Binding an SprT-like domain with a nanobody

The target, an SprT-like domain-containing protein from Bacteria candidate phyla, posed a problem of mixed chemistry. At this site, the nonpolar side chains of a flexible N-terminus and an adjoining helix lie close to arginines and a tyrosine. A binder must shield the nonpolar surface from water without leaving the polar groups unpartnered.

Target sequence: MSDILDPRHEALVAHLFTRACMVLGMPGFELRPLRRRVRGVGKLHSYKLGYTKLGEKRVTVDLYTPRTMKPRKLDAILRVICHEFAHHQAPPRVYRHGFRLVRMAHHPPFWMQYKKNVAALVRDESLGRYFSAPTP

Starting nanobody sequence: EVQLVESGGGVVQPGGSLRLSCAASGSISEFPLVAWYRQAPGKQRELVALIDPGKRTTSADSVKGRFTISRVNAKDTVYLQMNSLRPEDTALYYCYMFSLRGGKELDYWGQGTLVTVSS

The predicted pose of the binder on its target:
Amino acid sequence: MSDILDPRHEALVAHLFTRACMVLGMPGFELRPLRRRVRGVGKLHSYKLGYTKLGEKRVTVDLYTPRTMKPRKLDAILRVICHEFAHHQAPPRVYRHGFRLVRMAHHPPFWMQYKKNVAALVRDESLGRYFSAPTP
Amino acid sequence: EVQLVESGGGVVQPGGSLRLSCAASGSISEFPLVAWYRQAPGKQRELVALIDPGKRTTSADSVKGRFTISRVNAKDTVYLQMNSLRPEDTALYYCYMFSLRGGKELDYWGQGTLVTVSS
């Protein structure tokens, strides 16, 4: 509990996550806020804004900025959710590269699925309002 | 429109107990967040306890094990049971509720009830 900096923000994100599950056909998934214990974040070498594990119906998302711990913008959070759901919808593939097998999570079908997810949320009446509007 | 009215505050000796109530003028069954905040003189308002959309209760570290939030939807009322009170718990206590209705974010605050813990 001591890690909840902005309960309103977290309640709002939880609500939007529930709607996103309905829109994207991902029933039974849970949102888990990423909890940080260390103030001041060192260099990050990889994507740490969210993750998920295949075989689990859970998406973990960082709801706050890394250095200042301010609420992240809702469109950014929703895009991370779309990204993590795409891992379940278009699972990693194994590719041959020379004499090695390479497991790719972010292959072309993944990126196509991610774009579909974002477009679906943008079109939703409840969720679309949280995305930055494109120029006319 | 929902109005929140707190009651149950007062003066109590250290180690004593109080039960705060927050009566809502309308249904609270669909509110995803209900909480108690407090503000001591010269300090920022701080979260004391909350009930999230999954009905889990959470308390701030400073009151953990001593304060318990609960809600009774049939009475549209939220409670804060405060045990083992300390002088540092002296504050104006506010009921807070957050709602999403028709996609609209709505924040409701009560007027506050004063708790004074004094020897």

All structures and binding effects described here were computed, and none was measured. Residues are numbered sequentially along each chain, not by an antibody convention.

In the starting model, nanobody L33, L47, L50 and T58 covered target M1, P7 and A11 between them. In CDR3, F98 and L100 lay along the helix from target R8 to H15, while E105 and D107 formed salt bridges with R8. Nanobody E105 also hydrogen-bonded to target Y130, as did the backbone of G103 to target R129.

1. Y96S+F98Y was predicted to diminish binding relative to the starting design. Both positions belong to CDR3, where Y96 had only grazed target R8 and F98 had rested against R8, A11 and L12. A hydroxyl may be unwelcome on that largely nonpolar patch, but the variant could not be placed reliably and neither replacement was tested alone.

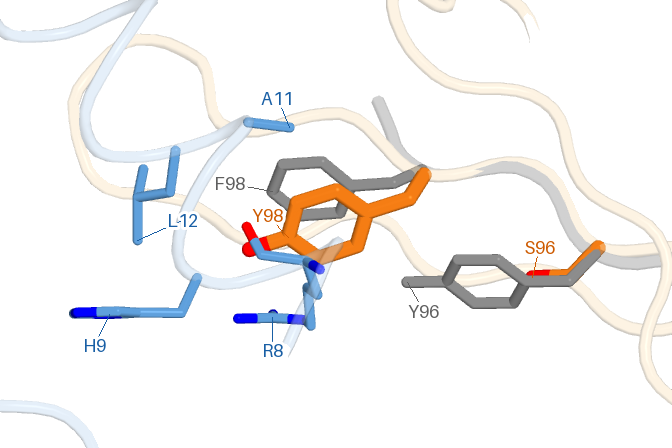
F98Y+Y96S laid onto the earlier pose near target R8, H9, A11 and L12, with old side chains gray, new ones orange and target residues blue. Here and below, any dashes link polar atoms that lie close in one sampled model; the text goes by what most predictions agree on, which may be fewer bonds.

2. L33F+L100F was a poorer predicted binder than the starting design. L33 in CDR1 had met target P7 and A11, and L100 in CDR3 had met L12 and H15. Rigid rings might crowd the helix where leucines fitted, although no dependable model emerged to show this.

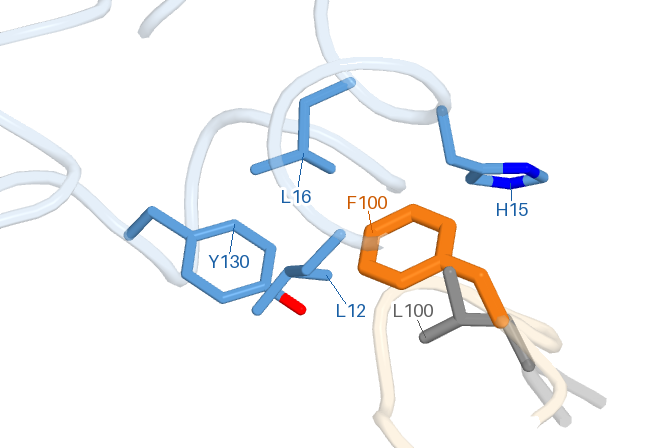
L100F laid onto the earlier pose beside target L12, H15, L16 and Y130.

3. T58F+D107S was also expected to hurt. It put a bulky ring at the CDR2 position touching target M1 and removed a CDR3 carboxylate paired with target R8. The lost charge was a plausible cost, but the binding mode was uncertain. The starting design was retained.

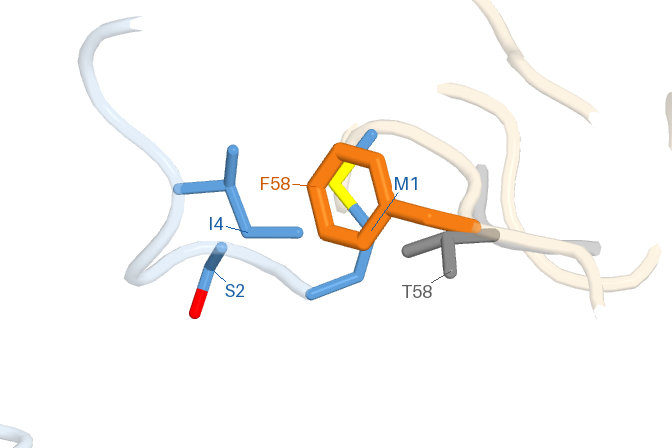
T58F laid onto the earlier pose near target M1, S2 and I4.

4. D52F+L100V+G102N was predicted to boost binding greatly and became the best design so far. In CDR2, D52 had made no lasting contact, whereas F52 spread across target I4, P7, E10 and A11. In CDR3, the shorter V100 kept target H15 but gave up L12, and N102, like the glycine, had no stable partner. Burial of nonpolar surface by F52 was the likeliest explanation, though it was not isolated. The gain came despite nanobody R56 approaching the like charge of target R35.

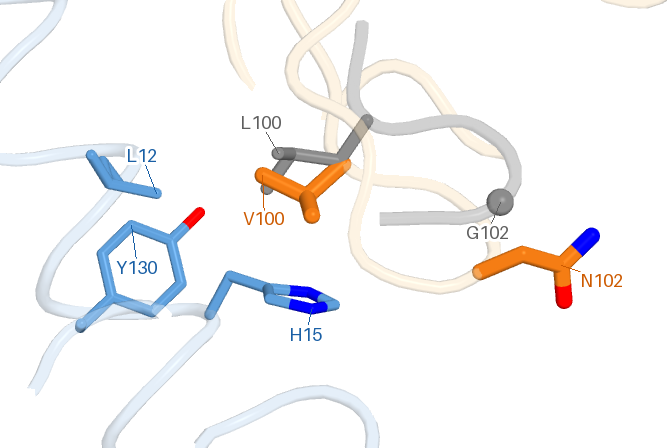
L100V+G102N with target L12, H15 and Y130.

5. Adding V34L+T58D was predicted to be beneficial, and both replacements were carried forward. Position 34 in CDR1 had no persistent contact before or after, and D58 lay against target M1 as threonine had. Elsewhere, nanobody P32 gained target A11 and H15, while F52 lost E10. A small resettling of the loops may have helped, since the replaced residues gained no contacts themselves.

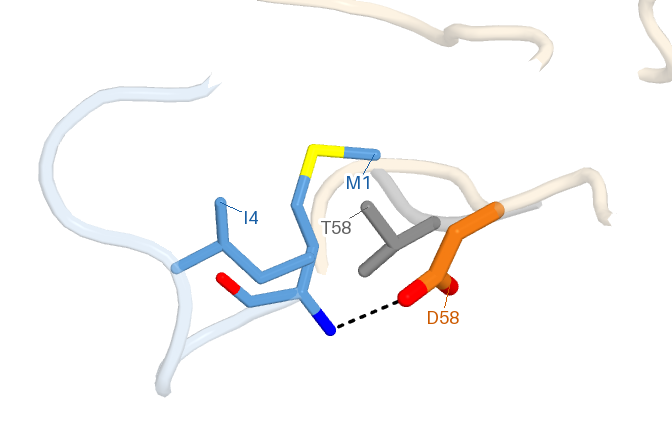
T58D beside target M1 and I4.

6. D58N+E105Y was predicted to destabilize the complex severely compared with design 5. In CDR3, Y105 still lay against target R8 and L12, but the glutamate's salt bridge to R8 and hydrogen bond to Y130 were gone. N58 moved from target M1 to I4, and nanobody F52, F98 and V100 each lost a helix contact. Packing at 105, even with new contacts elsewhere, apparently could not substitute for the polar interactions.

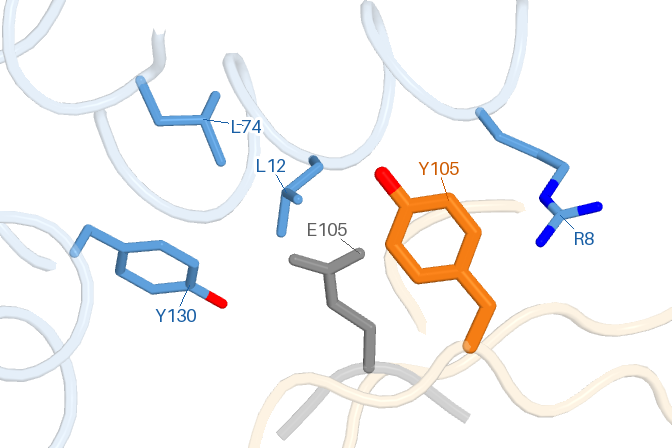
E105Y among target R8, L12, L74 and Y130.

7. With L33R+F52S, the nanobody was a far poorer predicted binder than design 5. The pose shifted, and R33 left target P7 and A11 to lie against A14 and H15, hydrogen-bonding to T18 and the A14 backbone. S52 kept none of the ring's contacts with target I4, P7 and A11. The new hydrogen bonds seemed poor compensation for the nonpolar cover given up.

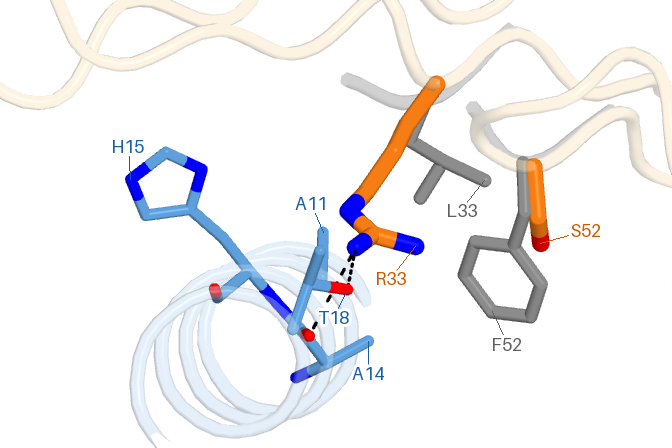
L33R+F52S near target A11, A14, H15 and T18, with the old binder laid onto the new pose.

8. F52G+F98I was expected to hurt badly relative to design 5. It removed both rings that converged on target A11, leaving no side chain at 52 and a smaller, branched one at 98. No credible complex was obtained, so the importance of that broad cover remained an inference.

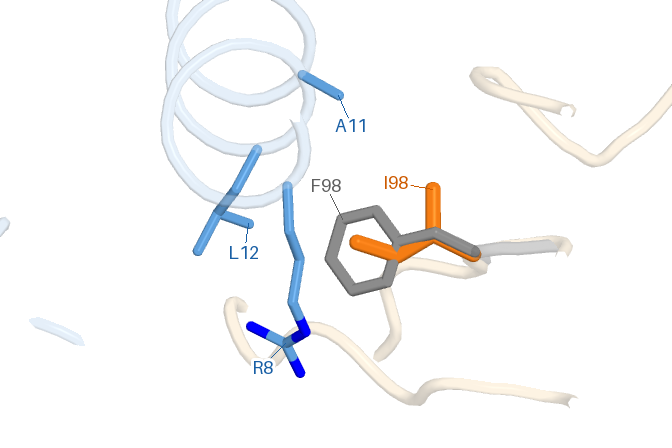
F98I laid onto the earlier pose against target R8, A11 and L12.

9. F52R+V100Y+D107Y was predicted to be strongly deleterious, leaving design 5 in place. It put a charge where F52 had covered nonpolar residues, enlarged the side chain facing target H15, and removed a salt bridge partner of target R8. Any of these could have contributed, and the model settled on no clear arrangement.

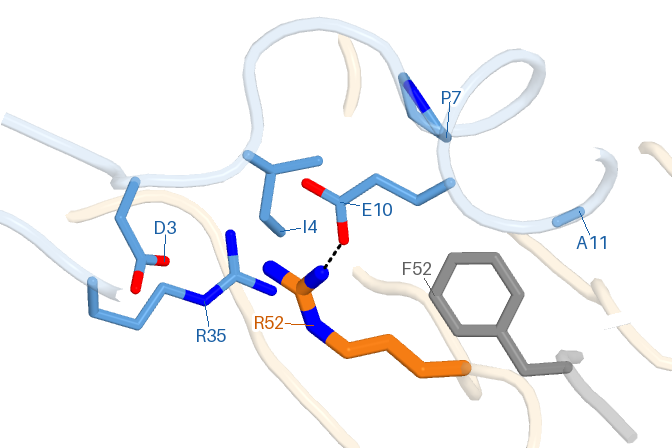
F52R with target D3, I4, P7, E10, A11 and R35.

10. P32L+S99K was predicted to stabilize the complex relative to design 5, making this the best design so far. In CDR1, L32 kept the proline's contact with target H15 but not with A11. Position 99 in CDR3 stayed without a regular partner. These contacts did not explain the improvement, though replacing proline may have let the loop relax. In this design, nanobody D58 also hydrogen-bonded to the backbone of target M1.

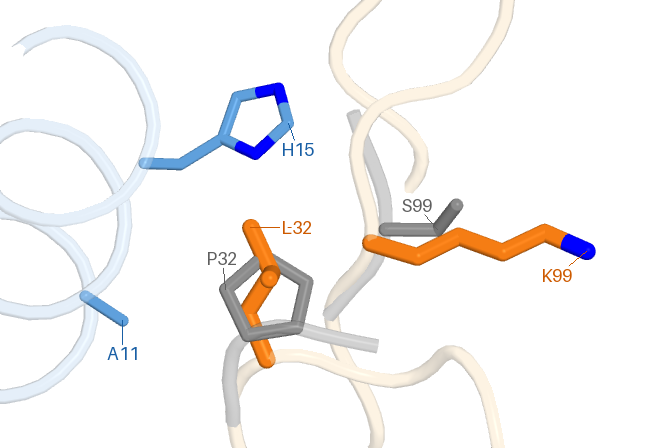
P32L+S99K with target A11 and H15.

11. D58E+G103S+E105I was predicted to diminish binding sharply against design 10. The longer E58 exchanged target M1, and its hydrogen bond, for I4, while nanobody L47 and L50 also lost M1. In CDR3, S103 only brushed target R129, without the glycine's backbone hydrogen bond. I105 touched target R8 but could neither pair with its charge nor bond to Y130. Polar anchors had thus gone at both ends of the interface, probably outweighing the packing gained elsewhere.

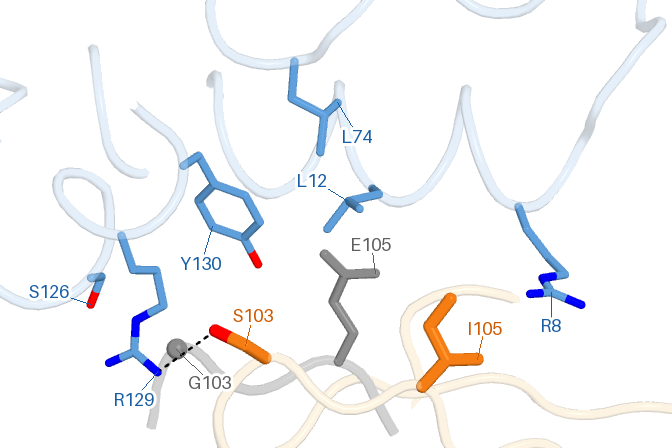
E105I+G103S among target R8, L12, L74, S126, R129 and Y130.

12. A much poorer predicted binder than design 10 resulted from F98Y+G103P. The pose shifted, with Y98 no longer holding target R8, A11 or L12, and P103 no longer reaching R129. Proline restricts the backbone and lacks an amide hydrogen, so it may have distorted CDR3. F98Y had also featured in design 1, but never appeared alone.

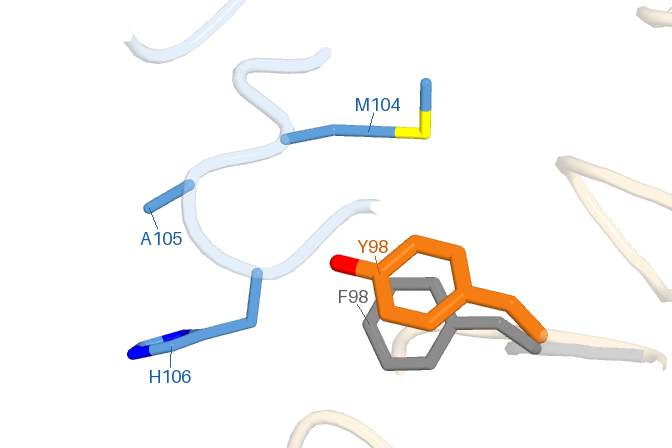
F98Y with target M104, A105 and H106, the old binder laid onto the new pose.

13. L33K+L50M was predicted to be highly deleterious compared with design 10. L33 had by then been lying against target P7 and R8, and L50 in CDR2 against M1 and P7. The nanobody adopted another pose, in which K33 skimmed target R129 and M50 found no steady partner. As in design 7, a positive charge at 33 accompanied displacement, suggesting a poor match to this patch.

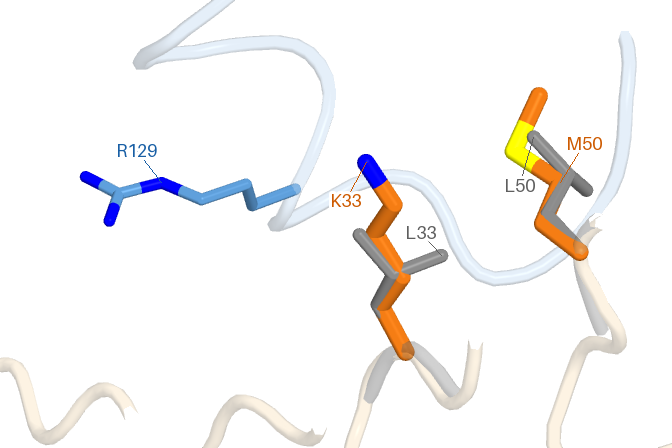
L33K+L50M with target R129, the old binder laid onto the new pose.

14. For D58V+D107Y, the prediction was a marked destabilization relative to design 10. V58 touched target M1 and I4 but could not make the aspartate's hydrogen bond, and Y107 scarcely reached target R8, forfeiting the salt bridge. Nanobody P53 gained helix contacts, while L47, L50 and F98 each lost a contact. Again, added packing did not appear to repay lost polar bonds.

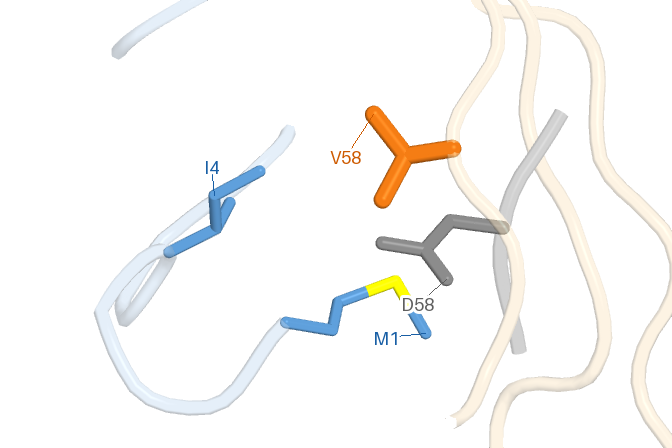
D58V beside target M1 and I4.

15. L50R+F52L+D58T was predicted to diminish binding, and design 10 was kept. All three positions lie in CDR2. R50 retained target P7 but traded M1 for I4, L52 reached only A11, and T58 left M1 for a slight contact with D3. Framework L47 also lost target M1. A looser hold on the N-terminus and the narrower reach of leucine probably both contributed.

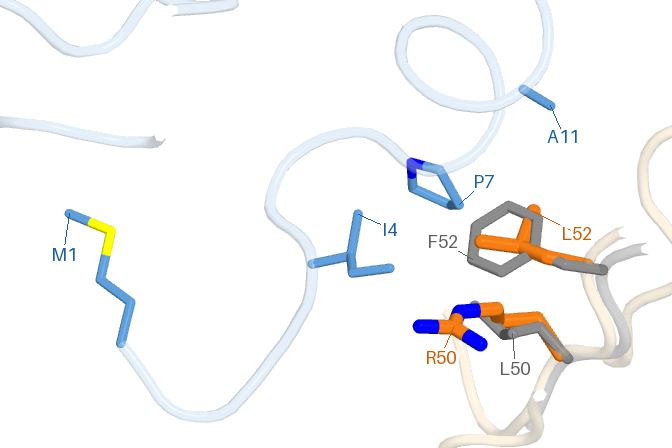
L50R+F52L near target M1, I4, P7 and A11.

Design 10 was the best overall, carrying P32L+V34L+D52F+T58D+S99K+L100V+G102N. It was a far better predicted binder than the starting nanobody, and its interface was modelled with confidence.

Final nanobody sequence: EVQLVESGGGVVQPGGSLRLSCAASGSISEFLLLAWYRQAPGKQRELVALIFPGKRTDSADSVKGRFTISRVNAKDTVYLQMNSLRPEDTALYYCYMFKVRNGKELDYWGQGTLVTVSS

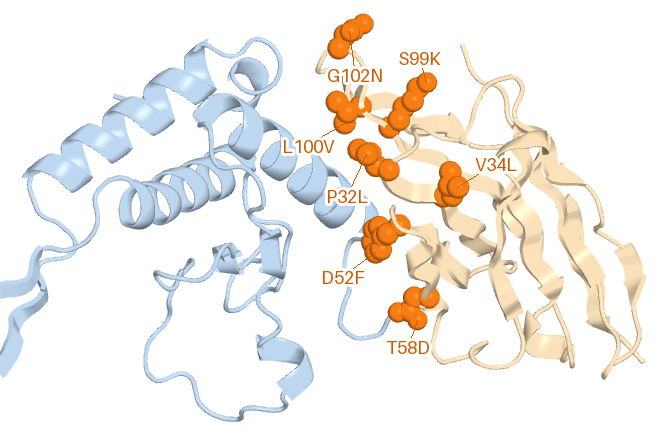
The final complex, with the target pale blue, the binder pale orange and side chains that differ from the start as orange spheres.

Because replacements were always combined, the preferences at single positions remain inferences. The predictions favored nonpolar cover from target M1 to H15: phenylalanines at nanobody positions 52 and 98, leucines at 33, 47 and 50, and moderate aliphatic side chains at 32 and 100 beside H15. Around this, they favored nanobody E105 and D107 to pair with target R8, with E105 also bonding to Y130, glycine at 103 for the backbone bond to R129, and a short aspartate at 58 for the M1 backbone. They argued against positive charge at 33, 50 or 52, smaller side chains at 52, tyrosine or isoleucine at 98, rings at 100, and trading the acidic anchors for neutral side chains.